Mutational analysis of an antibody Fv designed against a transglutaminase-like protein

A helical glutamine, set among leucines, phenylalanines and charged side chains, marks the binding site on a transglutaminase-like domain-containing protein from Candidatus Peregrinibacteria. The binder is an antibody Fv, whose heavy (HC) and light (LC) chains are each numbered sequentially. All structures and binding outcomes described here are computed predictions rather than measurements.

Target sequence: MSEQPTSSEMPLEFSALVQQFMRLPREKKLVAAYEFVRDIAYGNIGSRSAFDVLDAKKGTCSGKHALLKLLLQELGEEVQSWFAKHNFGKFPIHPWPSELAELQDKDIPDYHDFLKLKVGNEWVTVDAVFDKPLTALGFPALEWDGKTSMQLPIDASEIFPAEGEMEDHKKQLISGLPEEAQKKRKEFLTAMTAWLDANRSSKF

Starting design: VH: QVQLQQPGAEVVKPGASVRLSCKASGYVFKFYNMNWVKQRPGQGLEWIGNINPHLGLSNHNEKFKSKATLTADTSSSTAYMQLSSLTSDDSAVYYCARLSNLRPGLDYWGQGTTLTVSS VL: DVQMTQSPASLSVSVGETVTITCRASENINNYLAWYQQKQGKSPQLLVYAASNLAAGVPSRFSGSGSGTQYSLKINSLQSEDFGSYYCQHSGESTITFGSGTKLEIK

A model of the two together, with the target as the first chain:
Amino acid sequence: MSEQPTSSEMPLEFSALVQQFMRLPREKKLVAAYEFVRDIAYGNIGSRSAFDVLDAKKGTCSGKHALLKLLLQELGEEVQSWFAKHNFGKFPIHPWPSELAELQDKDIPDYHDFLKLKVGNEWVTVDAVFDKPLTALGFPALEWDGKTSMQLPIDASEIFPAEGEMEDHKKQLISGLPEEAQKKRKEFLTAMTAWLDANRSSKF
Amino acid sequence: QVQLQQPGAEVVKPGASVRLSCKASGYVFKFYNMNWVKQRPGQGLEWIGNINPHLGLSNHNEKFKSKATLTADTSSSTAYMQLSSLTSDDSAVYYCARLSNLRPGLDYWGQGTTLTVSS
Amino acid sequence: DVQMTQSPASLSVSVGETVTITCRASENINNYLAWYQQKQGKSPQLLVYAASNLAAGVPSRFSGSGSGTQYSLKINSLQSEDFGSYYCQHSGESTITFGSGTKLEIK
């Protein structure tokens, strides 16, 4: 039947999701896409692939924002990938869980992914990293109105645009950290994911 | 464990409406479309339609567009199908079934509700 | 809309035989085809997704194959528990279409 030339094949679920968002009024479309991705559970799955995140319904900032970027681009939006350097030892959870106490206030550098979206003539910050149920565990609430900049949920020391493919640039940034820092970063992500899996509300 | 719970039976009179329910558990309800399937005695499977619980948007087989209204309540993880202007042709088993993630297929099914339209 | 033509409508076969059920789509469906088994009085159960992948727990005597518009479900060395009805199903972006079904009767 109808066939469009493509440079890559999209999974059916993703294409179907795009078409469903396209049925919404313009003022609701962006917020609905944001909320879909935001509410994917935060946690490490060992992949930054957008479709792996969609399949697993779990991902960290890189994977969740890869998915959101792709979704927004398919909805016709101009989107850029950006990084914010921050410290996992000062992760924005209050109170810190006792299970992670050995990592609290340590120097654990990380590069947080987020997006900038063109809205009118301005580039606004969009961050979907923490799912809404995490607020019960002391994480910041993330809400976006579809038009104004969000405040980043982490305490950023440097903010800069991604160059080239975001995943490749992220790998370069992480590999440039001291080896001990890279190990601590992995340790934090693994421990946080395990703690979240054990402590999330299971009632959906 | 994913479960889709449906009432076992409903008996209604011709001309009435009925609302069938499908309560989901064991997964995040809003992330998966819910499908409804009709099966008359001794007959095959007919797709009625689906609903996206996150967006509240539905699609229908054209045959059922005026017969069935699909809704979802994310707070109770329950999908609903209302069937209107019931006739004896509406007597059937009605299944709810979840469309799988990136592996398209109806991977979990309810046990079905047997609807009897009887004067 | 995609139309699915499933054949045969019924089969009567003996335990140990090999059965092939076919499903033809009115257009290329890019392997978005699933197969279901429905035993008497039970809900359908997914056997195969994406044309050729077995669902979890499905015995290896079942296999799916095909591409484009032509698809098949094969049951090698039929067992007594395999009787029932079989359906193919296409998933489009917004709609689903079932084949008419194949009733498999064991002699």
């Amino acid at each position: 039947m109808s066939e469009q030339p493509t440079s890559s094949e999209m999974p059916l679920e993703f294409s179907a999701l795009v078409q469903q968002f396209m049925r919404l009024p313009r003022e609701k479309k962006l917020v609905a896409a944001y909320e879909f991705v935001r509410d994917i559970a935060y946690g490490n799955i060992g992949s930054r692939s957008a479709f792996d995140v969609l399949d697993a319904k779990k991902g960290t900032c890189s994977g969740k924002h890869a998915l959101l970027k792709l979704l927004l681009q398919e909805l016709g939006e101009e989107v850029q990938s950006w990084f914010a350097k921050h410290n996992f030892g000062k992760f924005p959870i209050h109170p810190w869980p006792s299970e992670l106490a050995e990592l609290q206030d340590k120097d654990i550098p990380d590069y947080h992914d987020f997006l900038k979206l063109k809205v009118g003539n301005e580039w606004v910050t969009v961050d979907a990293v923490f799912d809404k149920p995490l607020t019960a565990l002391g994480f910041p609430a993330l809400e976006w109105d579809g038009k104004t900049s969000m405040q980043l949920p982490i305490d950023a020391s440097e903010i800069f645009p991604a160059e080239g493919e975001m995943e490749d640039h992220k790998k370069q940034l992480i590999s440039g950290l001291p080896e001990e820092a890279q190990k601590k970063r992995k340790e934090f992500l693994t421990a946080m994911t395990a703690w979240l899996d054990a402590n999330r509300s299971s009632k959906f | 464990q994913v479960q889709l719970q449906q009432p076992g039976a409903e008996v209604v009179k011709p001309g009435a409406s009925v609302r069938l329910s499908c309560k989901a558990s064991g997964y995040v309800f809003k992330f998966y479309n819910m499908n409804w399937v009709k099966q008359r005695p001794g007959q095959g499977l007919e797709w009625i339609g689906n609903i996206n619980p996150h967006l509240g948007l539905s699609n229908h087989n054209e045959k059922f567009k005026s017969k069935a209204t699909l809704t979802a309540d994310t707070s109770s993880s329950t999908a609903y199908m209302q069937l209107s202007s019931l006739t004896s042709d509406d007597s059937a088993v009605y299944y709810c079934a979840r469309l799988s993630n990136l592996r398209p297929g109806l991977d979990y099914w309810g046990q079905g509700t047997t609807l009897t339209v009887s004067s | 809309d995609v139309q699915m033509t499933q054949s045969p409508a019924s089969l009567s076969v003996s335990v140990g035989e090999t059965v092939t059920i076919t499903c033809r789509a009115s257009e290329n469906i890019n392997n978005y085809l699933a197969w279901y088994q429905q035993k008497q009085g039970k809900s359908p159960q997914l056997l195969v997704y994406a044309a050729s992948n077995l669902a979890a727990g499905v015995p290896s005597r079942f296999s799916g194959s095909g591409s484009g518009t032509q698809y098949s479900l094969k049951i090698n060395s039929l067992q007594s528990e395999d009787f029932g009805s079989y359906y193919c199903q296409h998933s489009g972006e917004s709609t689903i279409t079932f084949g008419s079904g194949t009733k498999l009767e064991i002699k």

In the starting model, that glutamine, target Gln20, meets CDR-H2, which also reaches target Phe21, Arg23 and the helix bearing Ala32, Glu35 and Phe36. CDR-H1 lies against target Phe36, Asp39, Ile40, Lys57 and Phe204, while CDR-H3 and the LC gather around target Leu12 and Glu13. Each mutant is made from the best design so far.

With HC His54 to Met and HC Arg103 to Tyr, the predicted interaction with the target suffers greatly. HC His54 in CDR-H2 hydrogen bonds to the backbone of target Ala32 and rests against Phe21, Glu35 and Phe36, whereas HC Arg103 in CDR-H3 only grazes target Asp55. The mutant cannot be placed reliably. Loss of the histidine's hydrogen bond is a plausible cause, although the two mutations are not separated.

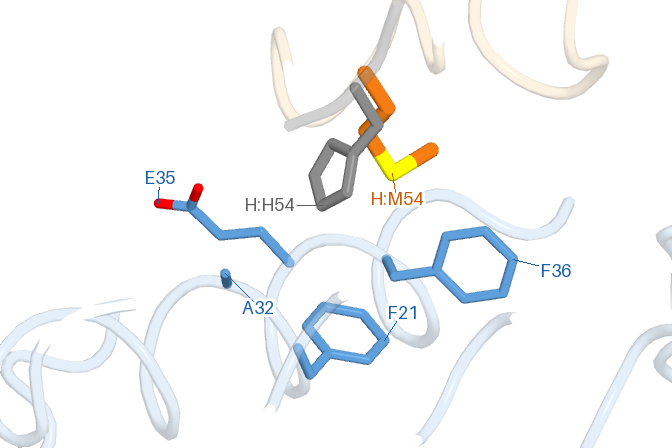
HC His54 to Met, overlaid on the earlier pose, with the old side chain gray, the new one orange and target Phe21, Ala32, Glu35 and Phe36 blue. Throughout, dashed lines are the polar contacts of just the one model drawn; the text counts only contacts that most of the models share.

Benchmarked against the best design so far, the HC Leu55 to Phe mutant ranks far lower for predicted binding. This CDR-H2 leucine fits against target Gln20 and Phe21, and no convincing complex emerges with phenylalanine. Both side chains are hydrophobic, so the size and rigidity of the ring are the likely difficulty.

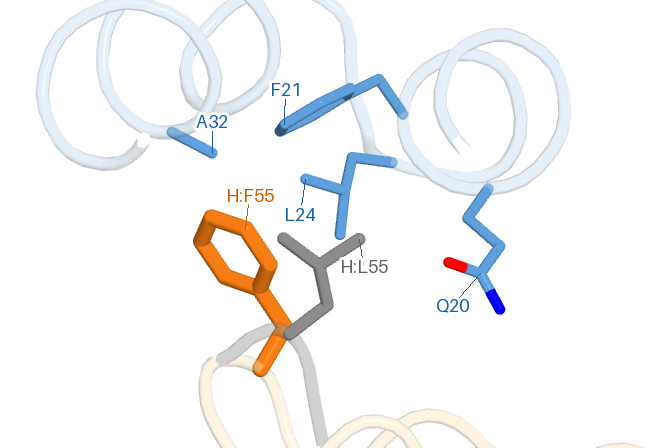
HC Leu55 to Phe, overlaid on the earlier pose, beside target Gln20, Phe21 and Leu24.

Once HC Val28 to Thr is introduced, the Fv is expected to become a much weaker binder. The CDR-H1 valine touches target Phe204, and the mutant has no dependable binding mode. Exchanging a methyl for a hydroxyl may spoil this nonpolar contact, though that hardly explains so large an effect.

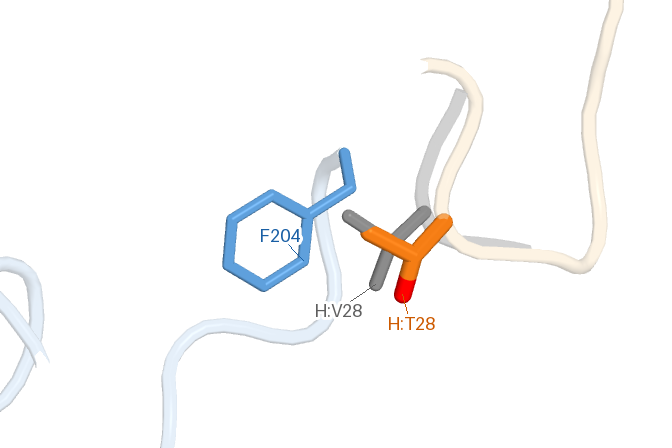
HC Val28 to Thr, overlaid on the earlier pose, beside target Phe204.

The LC Ser91 to Val mutant shows better predicted binding. In CDR-L3, the serine only brushes target Leu12, whereas valine settles against it. A branched, nonpolar side chain presumably makes a better partner for leucine than a small hydroxyl does. This mutation is carried forward.

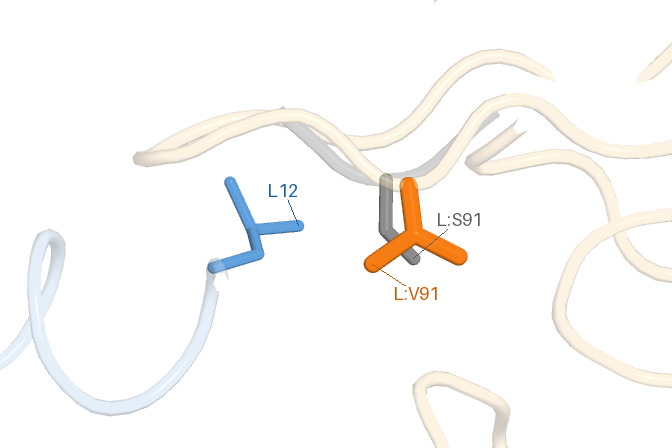
LC Ser91 to Val beside target Leu12.

When HC Leu102 to Met is combined with LC Tyr32 to Glu, the modelled interaction suffers severely. HC Leu102 in CDR-H3 contacts target Pro11, Phe51 and Asp55, and its backbone hydrogen bonds to target Glu13. LC Tyr32 in CDR-L1 lies against target Leu12 and hydrogen bonds to its backbone. The mutant's position is uncertain, and this pair alone cannot show which mutation is responsible.

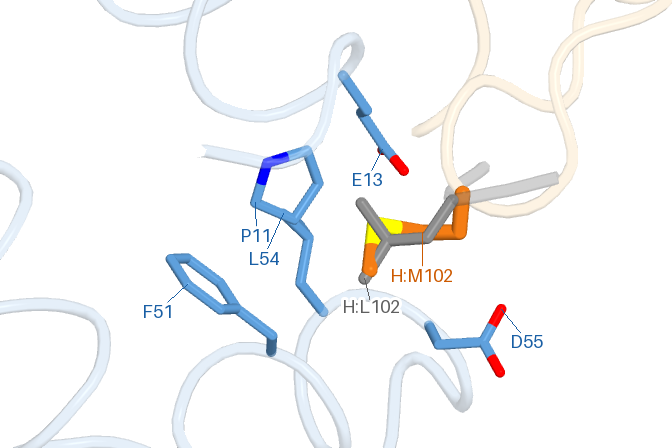
HC Leu102 to Met beside target Pro11, Glu13, Phe51 and Asp55.

Compared with the best design so far, the HC Asn52 to Asp mutant ranks far lower for computed binding. The CDR-H2 asparagine touches and hydrogen bonds to target Gln20, and the mutant yields no trustworthy complex. Aspartate has nearly the same shape, which suggests that the position needs a hydrogen bond donor or tolerates negative charge poorly.

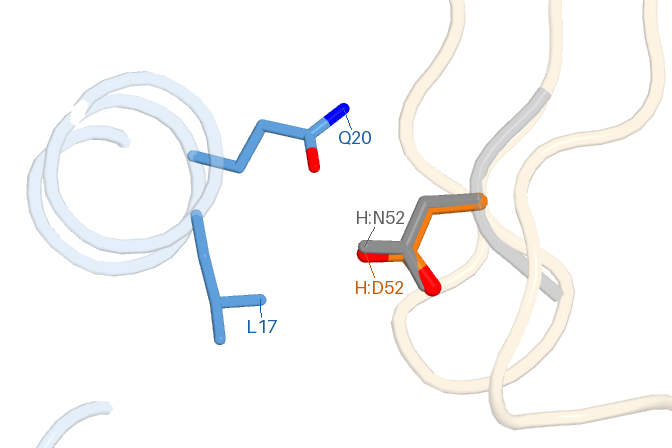
HC Asn52 to Asp, overlaid on the earlier pose, beside target Leu17 and Gln20.

Once LC Tyr32 to Glu is introduced alone, the Fv is predicted to bind far more weakly, with no well-defined placement. Glutamate probably fails to replace the ring that covers target Leu12, and puts a charge beside a nonpolar surface. This mutation could account for the earlier double mutant's loss, leaving the effect of HC Met102 unknown.

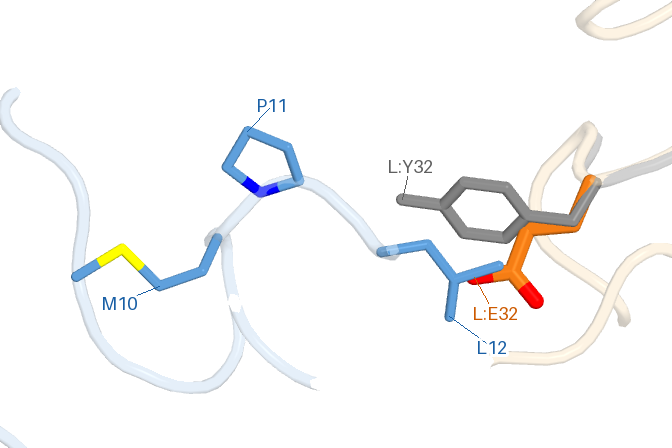
LC Tyr32 to Glu, overlaid on the earlier pose, beside target Met10, Pro11 and Leu12.

The HC Leu57 to Asp mutant shows much poorer predicted binding. This CDR-H2 leucine lies across target Gln20, Arg23 and Leu24, and the mutant cannot be positioned with confidence. Although an acid might seem a natural partner for arginine, the surface here appears to call for nonpolar packing, which a short carboxylate cannot supply.

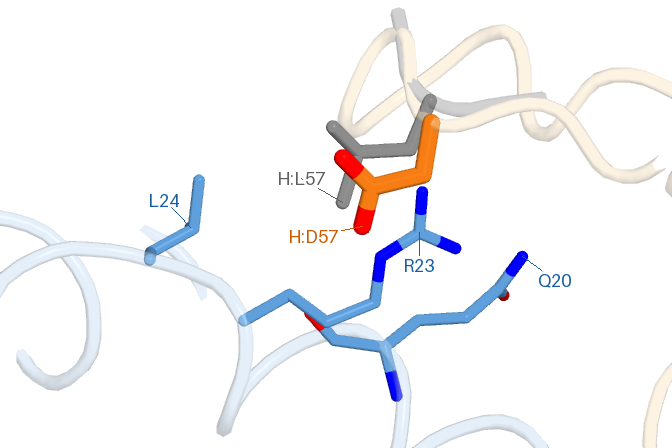
HC Leu57 to Asp, overlaid on the earlier pose, beside target Gln20, Arg23 and Leu24.

The computed interaction between the target and the mutant carrying HC His54 to Ser and HC Ser58 to Ile suffers greatly. No reliable complex results. Serine at HC position 54 is probably too short to reach target Ala32 or fill the space beside Phe36. HC Ser58 bonds to target Arg23 through its backbone, which isoleucine retains but might distort, so either mutation could contribute.

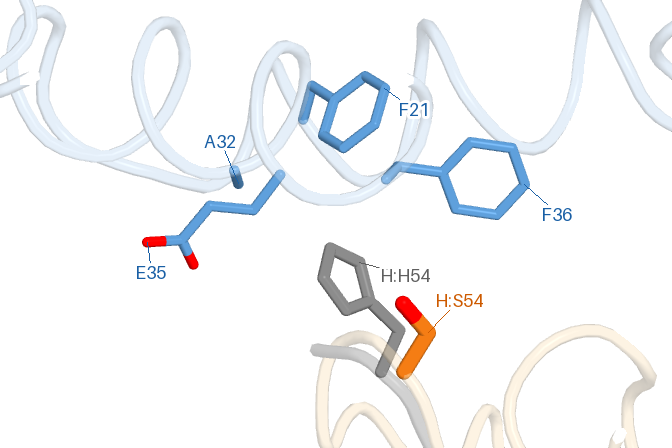
HC His54 to Ser beside target Phe21, Ala32, Glu35 and Phe36.

Set against the best design so far, the mutant with HC Phe31 to Glu and HC Asn59 to Val ranks far lower for predicted binding, and its placement is unresolved. HC Phe31 in CDR-H1 sits among target Phe36, Asp39, Ile40 and Lys57, where glutamate would sacrifice hydrophobic contact and could repel the aspartate. In CDR-H2, valine cannot reproduce the hydrogen bond from HC Asn59 to target Arg23. Either loss may matter.

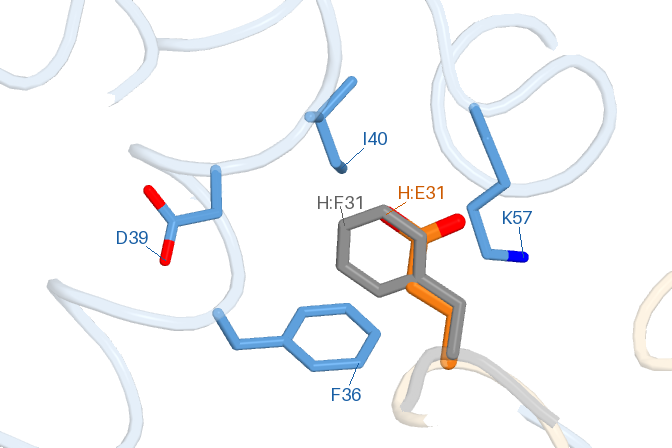
HC Phe31 to Glu, overlaid on the earlier pose, beside target Phe36, Asp39, Ile40 and Lys57.

Once HC His54 to Tyr is introduced, the Fv becomes a weaker binder in the prediction. Tyrosine keeps the hydrogen bond to the backbone of target Ala32 and adds others to Glu35 and the Phe36 backbone, but loses contact with target Phe21. The added bonds apparently do not make up for the altered fit of the larger ring.

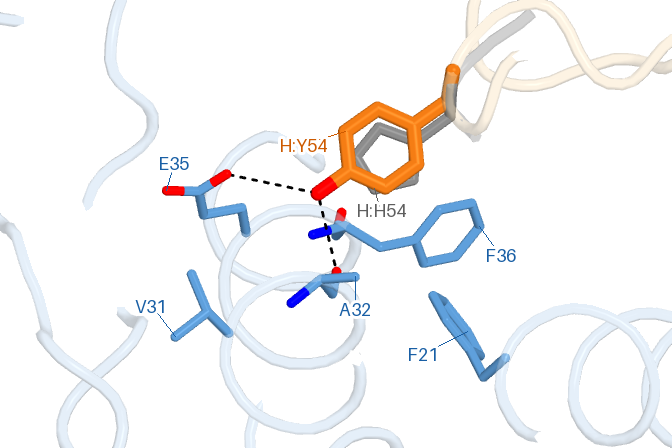
HC His54 to Tyr beside target Phe21, Ala32, Glu35 and Phe36.

The mutant with HC Asn101 to Phe and HC Leu102 to Ala shows better computed binding. In CDR-H3, the asparagine contacts only target Glu13, whereas phenylalanine spans Leu12, Glu13 and Ala16. Alanine gives up the leucine's packing and backbone hydrogen bond, merely skimming target Glu13 and Asp55. Elsewhere, LC Glu93 gains a hydrogen bond to target Ser15. Broader coverage of the helix may outweigh the lost contacts, but neither mutation can be credited alone. Both are carried forward.

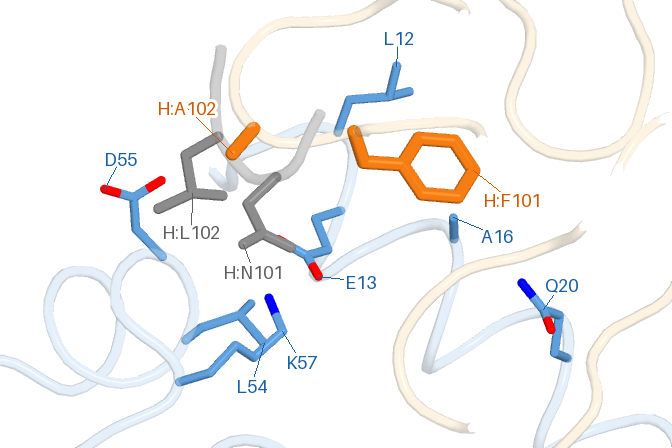
HC Asn101 to Phe and HC Leu102 to Ala beside target Leu12, Glu13, Ala16 and Asp55.

With HC Tyr32 to Asn and HC Leu57 to Pro, the predicted interaction suffers heavily, and no credible arrangement is found. HC Tyr32 in CDR-H1 makes only marginal contact with target Lys57, while HC Leu57 rests on target Arg23 and Leu24. Proline could reduce that packing and bend CDR-H2, though a contribution from the lost tyrosine cannot be excluded.

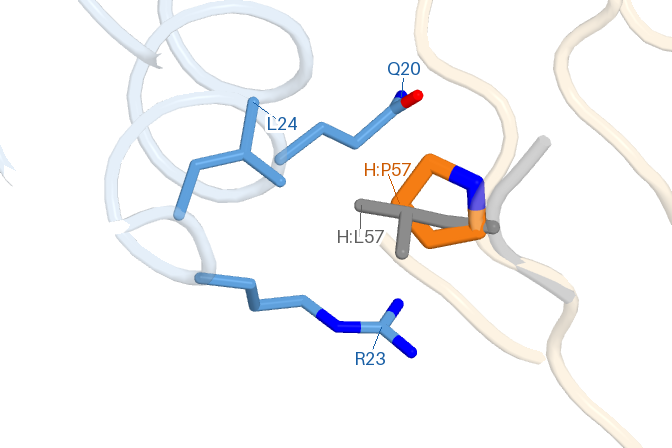
HC Leu57 to Pro, overlaid on the earlier pose, beside target Gln20, Arg23 and Leu24.

Benchmarked against the best design so far, the mutant with HC His54 to Tyr and LC Glu93 to Val ranks about equally for predicted binding. Tyrosine hydrogen bonds to target Glu35 and the Ala32 backbone, and its packing shifts from Glu35 and Phe36 to Ala32. In CDR-L3, valine keeps contact with target Ala16 and gains Gln19, but loses Leu12 and Ser15. Other contacts also rearrange, including a new hydrogen bond from HC Asn33 to target Gln20. Valine may offset a cost of tyrosine, but the background has changed since tyrosine was tested alone. Neither mutation is kept.

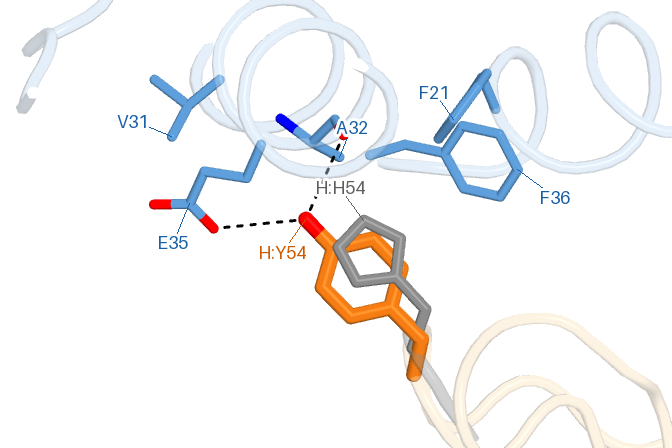
HC His54 to Tyr beside target Phe21, Val31, Ala32, Glu35 and Phe36.

Once HC Phe31 to Tyr and HC Phe101 to Pro are introduced, the Fv is expected to bind much more weakly, and it lacks a clear binding mode. Tyrosine adds a hydroxyl that may fit poorly near target Phe36 and Ile40. Proline removes the ring covering target Leu12, Glu13 and Ala16 and constrains CDR-H3. Their separate effects are unknown.

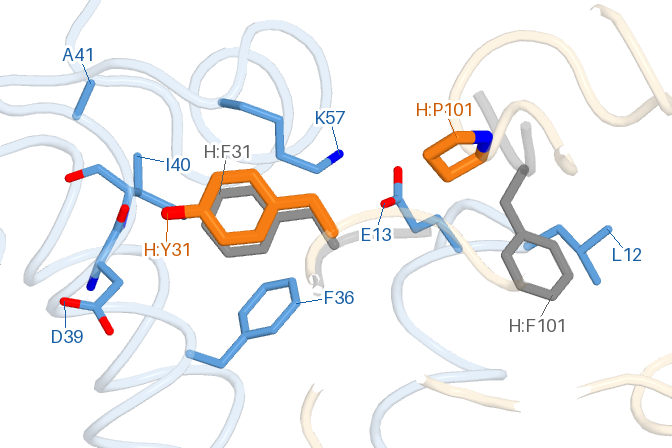
HC Phe31 to Tyr and HC Phe101 to Pro, overlaid on the earlier pose, with target Leu12, Glu13, Phe36 and Ile40.

The HC Leu57 to Phe mutant shows poorer modelled binding. Like leucine, the ring contacts target Arg23 and Leu24, but HC Asn52 loses its packing against target Gln20. The extra bulk may displace CDR-H2. The penalty is milder than with aspartate, consistent with a preference for a nonpolar side chain of moderate size.

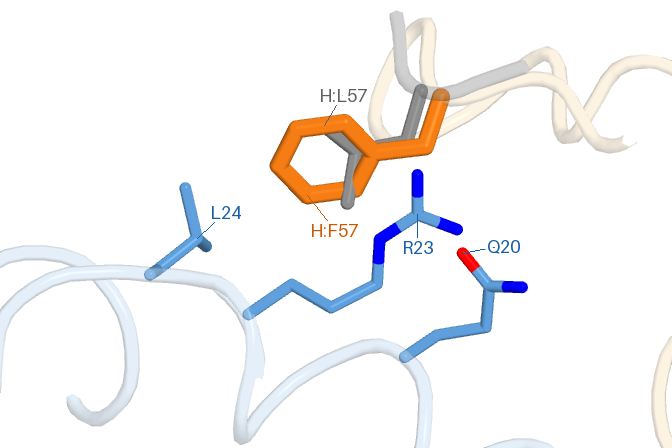
HC Leu57 to Phe beside target Gln20, Arg23 and Leu24.

With HC Phe31 to Leu and HC Asn33 to Phe, both in CDR-H1, the predicted interaction benefits. Leucine retains contact with target Phe36, Ile40 and Lys57 but not Asp39, and the new phenylalanine presses against target Gln20, which the asparagine scarcely reaches. HC Tyr32, Leu55 and Leu57 gain packing against target Lys57, Leu24 and Gln20, respectively. HC Asn52 loses its packing against target Gln20, and LC Glu93 its hydrogen bond to target Ser15. The gain may reflect a closer overall fit of the HC loops and cannot be assigned to either mutation. Both are kept.

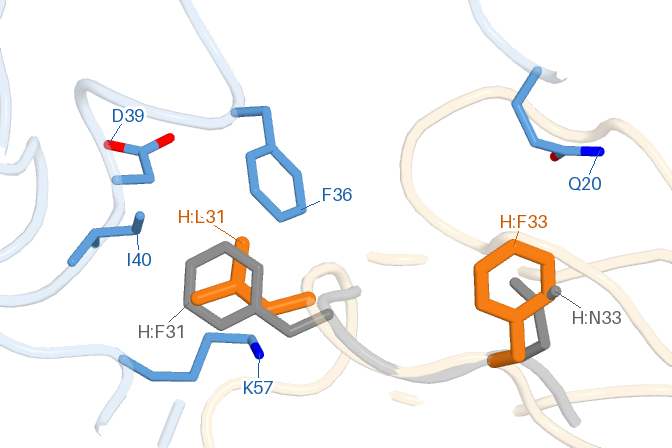
HC Phe31 to Leu and HC Asn33 to Phe beside target Gln20, Phe36, Ile40 and Lys57.

This mutant is the best design overall, combining LC Ser91 to Val with HC Phe31 to Leu, Asn33 to Phe, Asn101 to Phe and Leu102 to Ala. Its interface is modelled with confidence, and its predicted binding is far better than that of the starting design.

Final design: VH: QVQLQQPGAEVVKPGASVRLSCKASGYVFKLYFMNWVKQRPGQGLEWIGNINPHLGLSNHNEKFKSKATLTADTSSSTAYMQLSSLTSDDSAVYYCARLSFARPGLDYWGQGTTLTVSS VL: DVQMTQSPASLSVSVGETVTITCRASENINNYLAWYQQKQGKSPQLLVYAASNLAAGVPSRFSGSGSGTQYSLKINSLQSEDFGSYYCQHVGESTITFGSGTKLEIK

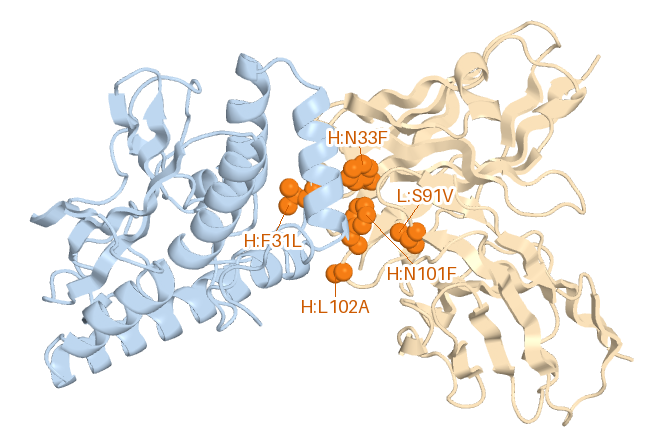
The final complex, with the target pale blue, the binder pale orange and side chains that differ from the start as orange spheres.

For this target, the predictions favor nonpolar coverage around a few well-placed hydrogen bonds. Near target Leu12 and Ala16, they favor aromatic LC Tyr32, the HC Phe101 and Ala102 pair, and LC Val91, although the valine is not among the final model's main contacts. From target Gln20 to Leu24, they favor a neutral amide at HC position 52 and leucines at HC positions 55 and 57, with HC Ser58 and Asn59 retaining hydrogen bonds to target Arg23. No tested replacement improves on HC His54 against the backbone of target Ala32. HC Leu31 and Phe33 together suit the target's Phe36 and Ile40 patch and Gln20, and nonpolar HC Val28 suits target Phe204. The predictions argue against acids at HC positions 52 and 57 and LC position 32, phenylalanine in place of the CDR-H2 leucines, and threonine at HC position 28. Prolines in the contacting loops also look unfavorable, although they appear only alongside other mutations.